# Fitting a helical minibinder to a galectin surface

The surface in question is a loop carrying threonine, isoleucine, proline and tyrosine in a row, bordered by strands with charged and aromatic side chains. It belongs to a galectin from the Otophysi group of fishes, and a 75-residue minibinder covers it with two helices. All structures and binding outcomes here are computed predictions, not assay measurements.

Target sequence: MAEPSTEKDAITTEDDHLNNSLGDAGLISPDKEDISRILTVPFKGRIRGGMRPGKKIIVMGIVDTEPDSFDISLTCNCNTEKDEEEVTDVALKLSARFAERQFLRNARVSGKWSEEEATIPYFPFIQDQPFRIEIHCEHQRFRIFVDGHQLFDFYHKVKSLLTIDMIRIDGSLQITKLG

Starting binder: SREEKRARIEALRRRLEKIRAHMKSVEENFEKYLRSPNGGDPELLEMFRQVREDLEEEYRETERELEEAERELAQ

Predicted complex (target, then binder):
Amino acid sequence: MAEPSTEKDAITTEDDHLNNSLGDAGLISPDKEDISRILTVPFKGRIRGGMRPGKKIIVMGIVDTEPDSFDISLTCNCNTEKDEEEVTDVALKLSARFAERQFLRNARVSGKWSEEEATIPYFPFIQDQPFRIEIHCEHQRFRIFVDGHQLFDFYHKVKSLLTIDMIRIDGSLQITKLG
Amino acid sequence: SREEKRARIEALRRRLEKIRAHMKSVEENFEKYLRSPNGGDPELLEMFRQVREDLEEEYRETERELEEAERELAQ
Repeated sequence: MAEPSTEKDAITTEDDHLNNSLGDAGLISPDKEDISRILTVPFKGRIRGGMRPGKKIIVMGIVDTEPDSFDISLTCNCNTEKDEEEVTDVALKLSARFAERQFLRNARVSGKWSEEEATIPYFPFIQDQPFRIEIHCEHQRFRIFVDGHQLFDFYHKVKSLLTIDMIRIDGSLQITKLG
Repeated sequence: SREEKRARIEALRRRLEKIRAHMKSVEENFEKYLRSPNGGDPELLEMFRQVREDLEEEYRETERELEEAERELAQ
């Protein structure tokens, strides 16, 4: 019996023009009901096998009409099942703040947030517009691309990359593809 | 078809406008960064330089694609 056969049909296209309803990594041809639930914000998904050099995560979405903010977080040790919020390390938290035009990044290790990094060349997110974020994992850092341009990098604070096994997405966006 | 060619031209024009807006934002953010108390970090200066060059190159390439698409429609 094939263990993951249902995941092969979890990705679908909803619209002919703008959006695909897609699941997390590994989803191929979706069923309509599963896709609706999989891409709903707030979203939680597993990063299969954890992060490692050479792996990338792609988040495609559409910014809300009147956006306030959104966050994308890569977190650790989802298998512990303990108090996720207080003890969970956050390897990377990307935060878009629309009123301030900031795209921030930080990490939390052993309950302590590092210094937030804020400098960007430009704020790339536009209300009602699609976007593509790529998070590229390298040996020393994450590199963050939006719409094909690298905006910054973020040196690893969480050193055990394989423990980075969850992604969370919340806020003023609709997710159209996650991979 | 002529409709496909017109659609491509419109998409390229929208792309040029987006790139130009980002180029303007880079210069505004660079000026703000230089005025900040911590302005002058070599890695951040290099980040601004690299992004500026990348956007300028994309603009020129998109401009060439638009000129080619316009010539093809005129045939």

Every target residue discussed is numbered above 100, so lower numbers always belong to the binder. Each variant is made from, and compared with, the working design, the best sequence so far.

## The helices against the Pro121 loop

Changing asparagine 29 to arginine sharply reduces predicted binding. On the first helix, Asn29 rests against the target's Pro121 and hydrogen bonds to its backbone, whereas the arginine variant has no reliable placement. Losing that short polar link, with nothing here to compensate, may be the cause.

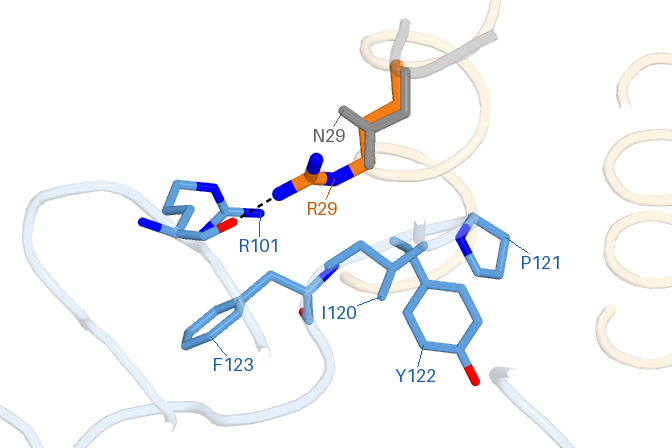
Asparagine 29 to arginine, with the old side chain gray, the new one orange, and target residues including Arg101, Pro121 and Tyr122 blue. Throughout, dashed lines are the polar contacts of just the one model drawn; the text goes by what most predictions agree on, which may be fewer bonds.

With tyrosine 33 to glutamate, leucine 44 to asparagine and phenylalanine 48 to isoleucine, predicted binding is essentially unchanged. Position 33 loses a glancing contact with Thr119, while Asn44 still meets it. Phe48 covers Thr119, Ile120 and Pro121, but Ile48 only grazes Pro121. New hydrogen bonds from Lys18 and His22 to the target's backbone may offset the lost packing. The starting sequence remains the working design.

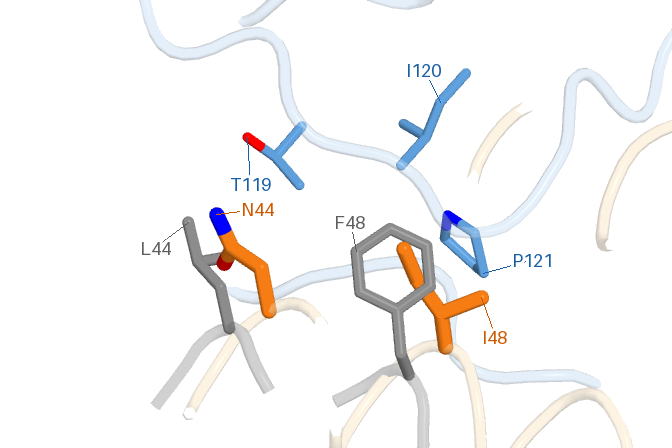
Phenylalanine 48 to isoleucine and leucine 44 to asparagine, beside target Thr119, Ile120 and Pro121.

Combining asparagine 29 to tyrosine, phenylalanine 48 to tryptophan and glutamate 58 to leucine greatly decreases predicted affinity. Two residues facing Pro121 grow, Glu58's hydrogen bond to His149 becomes impossible, and the binder's position turns uncertain. Crowding is plausible, but no single mutation can be blamed.

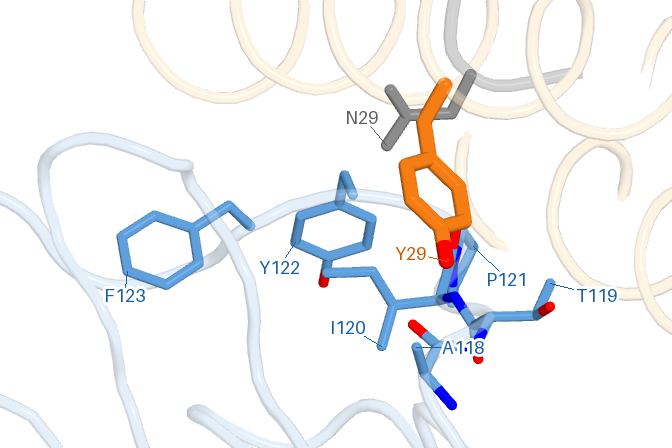
Asparagine 29 to tyrosine, overlaid on the earlier pose along target Ala118 to Phe123.

Leucine 44 to isoleucine, paired with valine 51 to aspartate, strongly reduces predicted binding. In the working design Leu44 meets Thr119, and Val51 lies against Pro121 and Tyr122. The variant has no dependable fit. Burying a charge against those rings is probably costly, although the change at 44 could contribute.

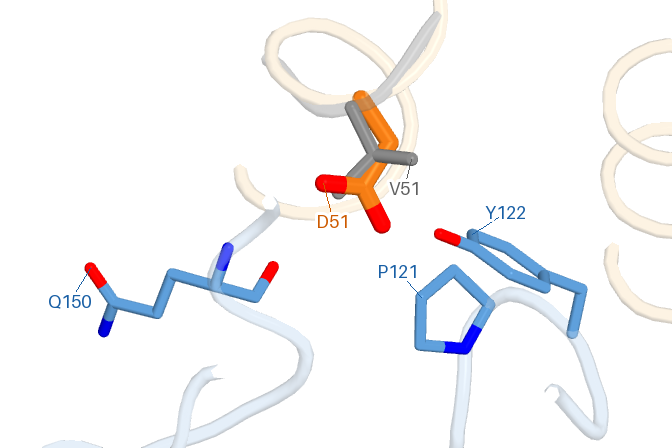
Valine 51 to aspartate, overlaid on the earlier pose near target Pro121, Tyr122 and Gln150.

## The second helix, from His149 to Thr119

Arginine 15 to histidine together with glutamate 58 to aspartate improves predicted binding. Neither residue at 15 makes lasting contact with the target. Asp58 keeps the hydrogen bond and packing with His149, and Glu43 gains both kinds of contact with Tyr155. A shorter acid may seat the helix better, but the mutations are not tested separately. Both enter the working design.

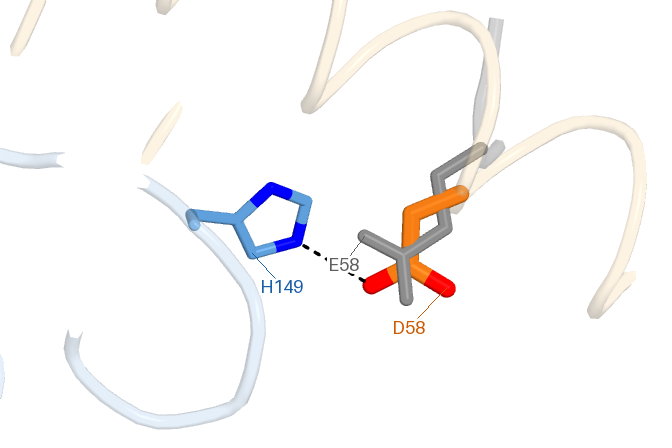
Glutamate 58 to aspartate, next to target His149.

Predicted affinity decreases steeply on changing phenylalanine 48 to leucine. The ring lies across Thr119 and Pro121, and with leucine no convincing complex forms. Since isoleucine is tolerated alongside other mutations, the ring is not always required. The contacts leave that difference unexplained.

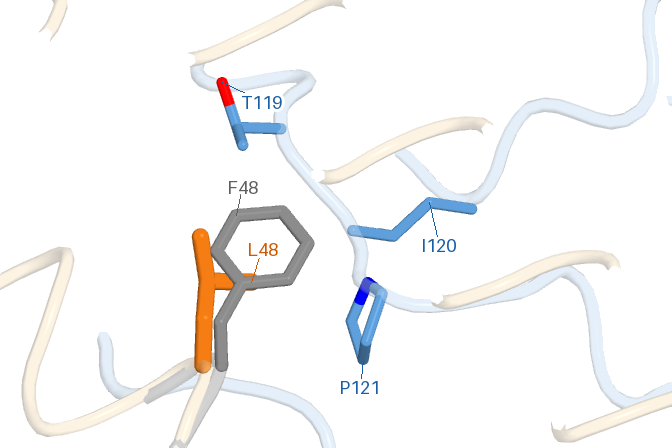
Phenylalanine 48 to leucine, overlaid on the earlier pose by target Thr119, Ile120 and Pro121.

## Around Tyr122

Mutating leucine 55 to alanine greatly reduces predicted binding. Leu55 spans the target's Tyr122 and His149, while the variant finds no settled position. A lone methyl group is probably too short to fill that space.

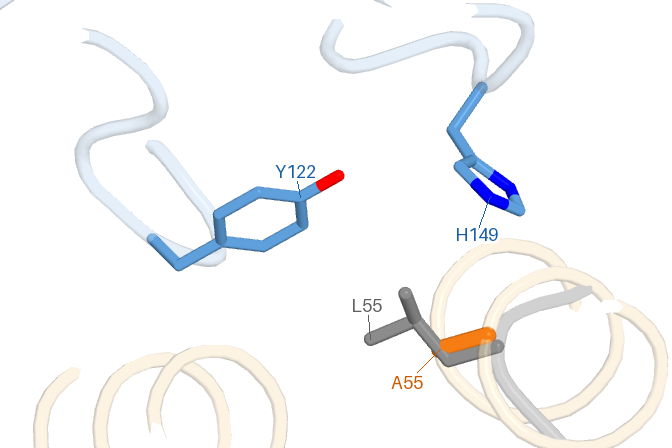
Leucine 55 to alanine, overlaid on the earlier pose with target Tyr122 and His149.

On the first helix, serine 25 to valine causes a large decrease in predicted affinity. Ser25 sits against Tyr122, but with valine the binder cannot be placed reliably. A branched, nonpolar group may fit poorly where a small polar one sits comfortably.

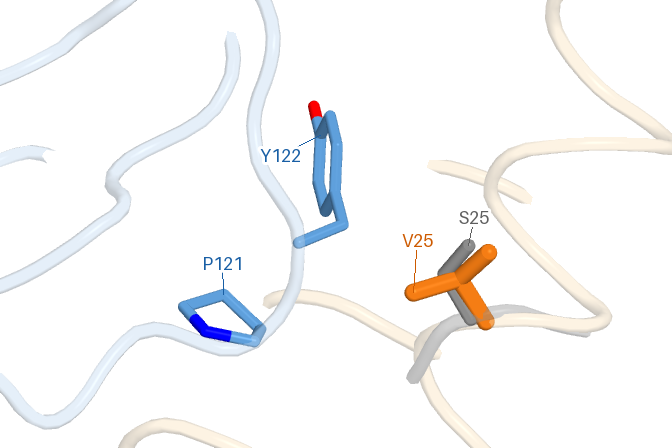
Serine 25 to valine, near target Pro121 and Tyr122.

Leucine 55 to glutamine leaves predicted binding much reduced. Leucine's packing with Tyr122 and His149 gives way to an uncertain arrangement. Glutamine has enough length, which suggests that nonpolar character matters here too.

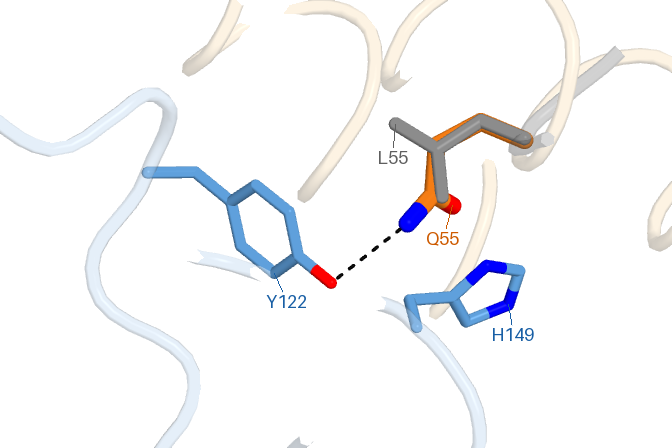
Leucine 55 to glutamine, beside target Tyr122 and His149.

For asparagine 29 to glutamine, leucine 55 to glutamate and aspartate 58 to methionine, predicted affinity decreases sharply. The original residues hold Pro121, Tyr122 and His149, and their replacements yield no trustworthy complex. A charge at 55 is a reasonable suspect, but the hydrogen bonds from 29 and 58 are also at stake.

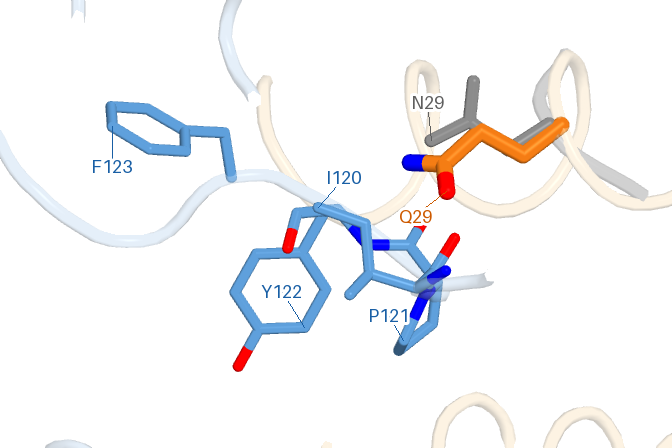
Asparagine 29 to glutamine, overlaid on the earlier pose along target Ile120 to Phe123.

For glutamate 17 to arginine, serine 25 to aspartate and asparagine 29 to arginine, predicted affinity increases greatly. Position 17 has no stable target contact before or after. Asp25 stays against Tyr122 and adds a salt bridge to Arg101 and a hydrogen bond to the Phe123 backbone. Arg29 trades asparagine's hold on Pro121 for a hydrogen bond to the Arg101 backbone, and lies against Ile120 and Tyr122.

Arg29 is the same mutation that fares badly alone in the starting binder. It brings a positive charge close to Arg101, and Asp25, one helical turn away, plausibly eases that repulsion, though no variant isolates the pairing. All three mutations are carried forward.

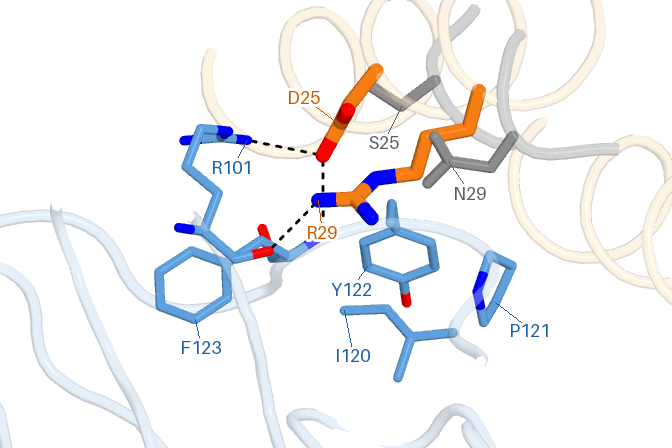
Asparagine 29 to arginine and serine 25 to aspartate, with target Arg101 and Ile120 to Phe123.

## The face and edge of the second helix

Predicted binding is improved by changing valine 51 to alanine. The smaller residue still touches Pro121 and Tyr122. Leu44 and Phe48 gain contact with Thr119, and Met47 with Ile120, while Arg29 leaves Tyr122 and Leu55 leaves His149. Less bulk may let the helix settle closer to the loop. Ala51 joins the working design.

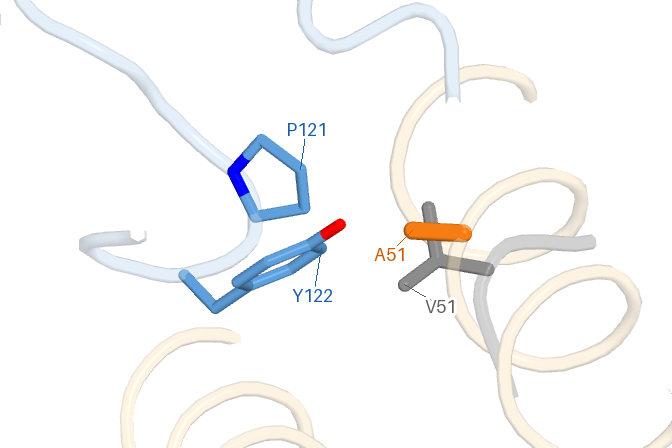
Valine 51 to alanine, facing target Pro121 and Tyr122.

Together, lysine 18 to proline, glutamate 43 to methionine and leucine 55 to glutamate strongly reduce predicted binding. Pro18 loses lysine's salt bridge to Asp147 and only brushes Ile126. Met43 removes a negative charge near Asp153 but scarcely reaches Tyr155, and Glu55 stays against Tyr122, adding a hydrogen bond. The lost salt bridge, proline's tendency to disrupt helices and the charge at 55 could each outweigh that gain.

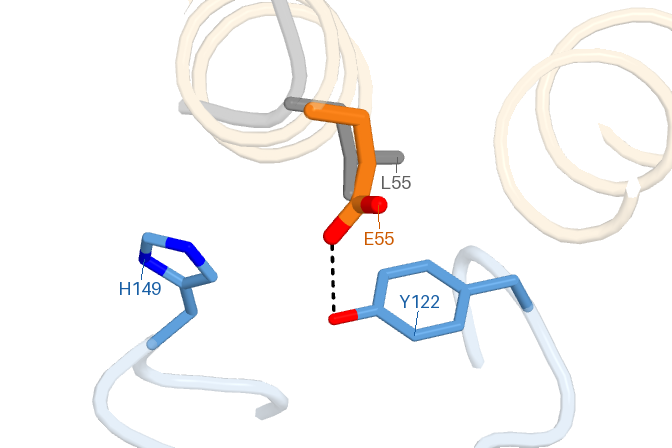
Leucine 55 to glutamate, with target Tyr122 and His149.

Changing glutamate 43 to phenylalanine leaves predicted binding about the same. Glu43 sits near the similarly charged Asp153, whereas Phe43 makes no consistent contact. That repulsion apparently costs little, and the working design keeps its glutamate.

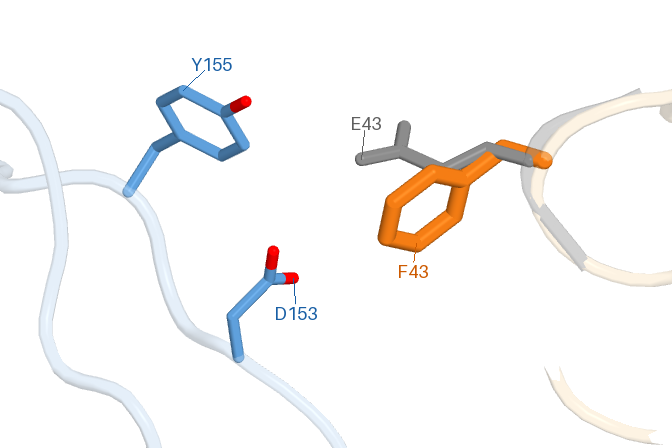
Glutamate 43 to phenylalanine, with target Asp153 and Tyr155.

With leucine 55 to valine, predicted affinity decreases. Both residues touch Tyr122, so the contacts alone do not explain the loss. Valine's shorter reach or weaker preference for helices may matter, while its nonpolar bulk could explain why it costs less than alanine or glutamine do in an earlier design.

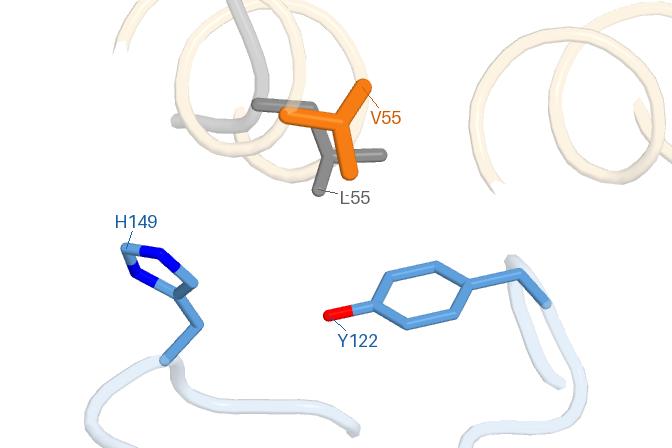
Leucine 55 to valine, near target Tyr122 and His149.

Alanine 51 to tyrosine reduces predicted binding severely. Alanine fits against Pro121 and Tyr122, but the variant has no credible docked position. A large ring probably holds the helix away from the loop.

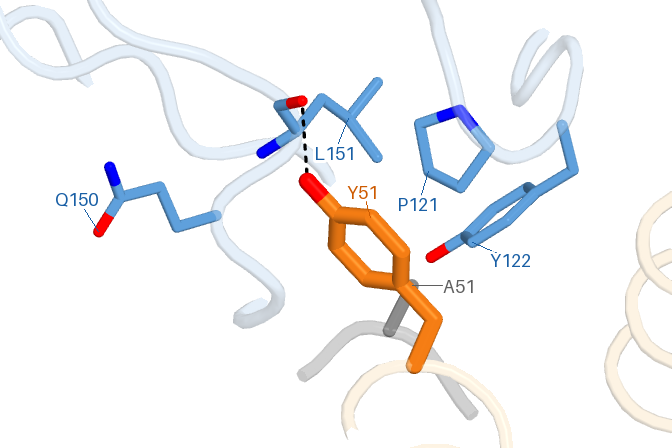
Alanine 51 to tyrosine, overlaid on the earlier pose among target Pro121, Tyr122, Gln150 and Leu151.

## The whole interface

The best design overall carries His15, Arg17, Asp25, Arg29, Ala51 and Asp58. Its predicted binding is greatly improved over the start, and its interface is modelled with confidence.

Final binder: SREEKRARIEALRRHLRKIRAHMKDVEERFEKYLRSPNGGDPELLEMFRQAREDLEEDYRETERELEEAERELAQ

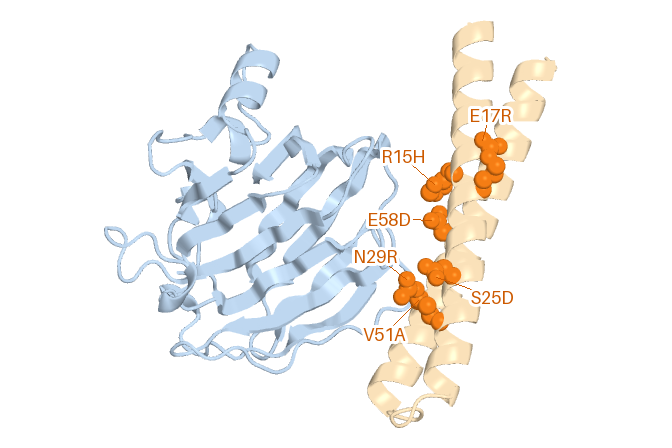
The final complex, with the target pale blue, the binder pale orange and side chains that differ from the start as orange spheres.

The predictions favor a close nonpolar fit along the target's loop from Thr119 to Tyr122. On the binder, that means a small alanine at 51, leucine at 55 and phenylalanine as the safest choice at 48, supported by His22, Val26, Leu44 and Met47.

Around this core, they favor polar anchors: Lys18 for the target's Asp147, an acid at 58 for His149, and Asp25 together with Arg29 for Arg101. Position 43 appears more forgiving. They argue against a large or charged residue at 51, a shorter or polar one at 55, leucine at 48, valine at 25, and replacing Asn29 without Asp25 alongside. Proline at 18 also looks risky, although, like the charge at 51, it appears only in combination with other mutations.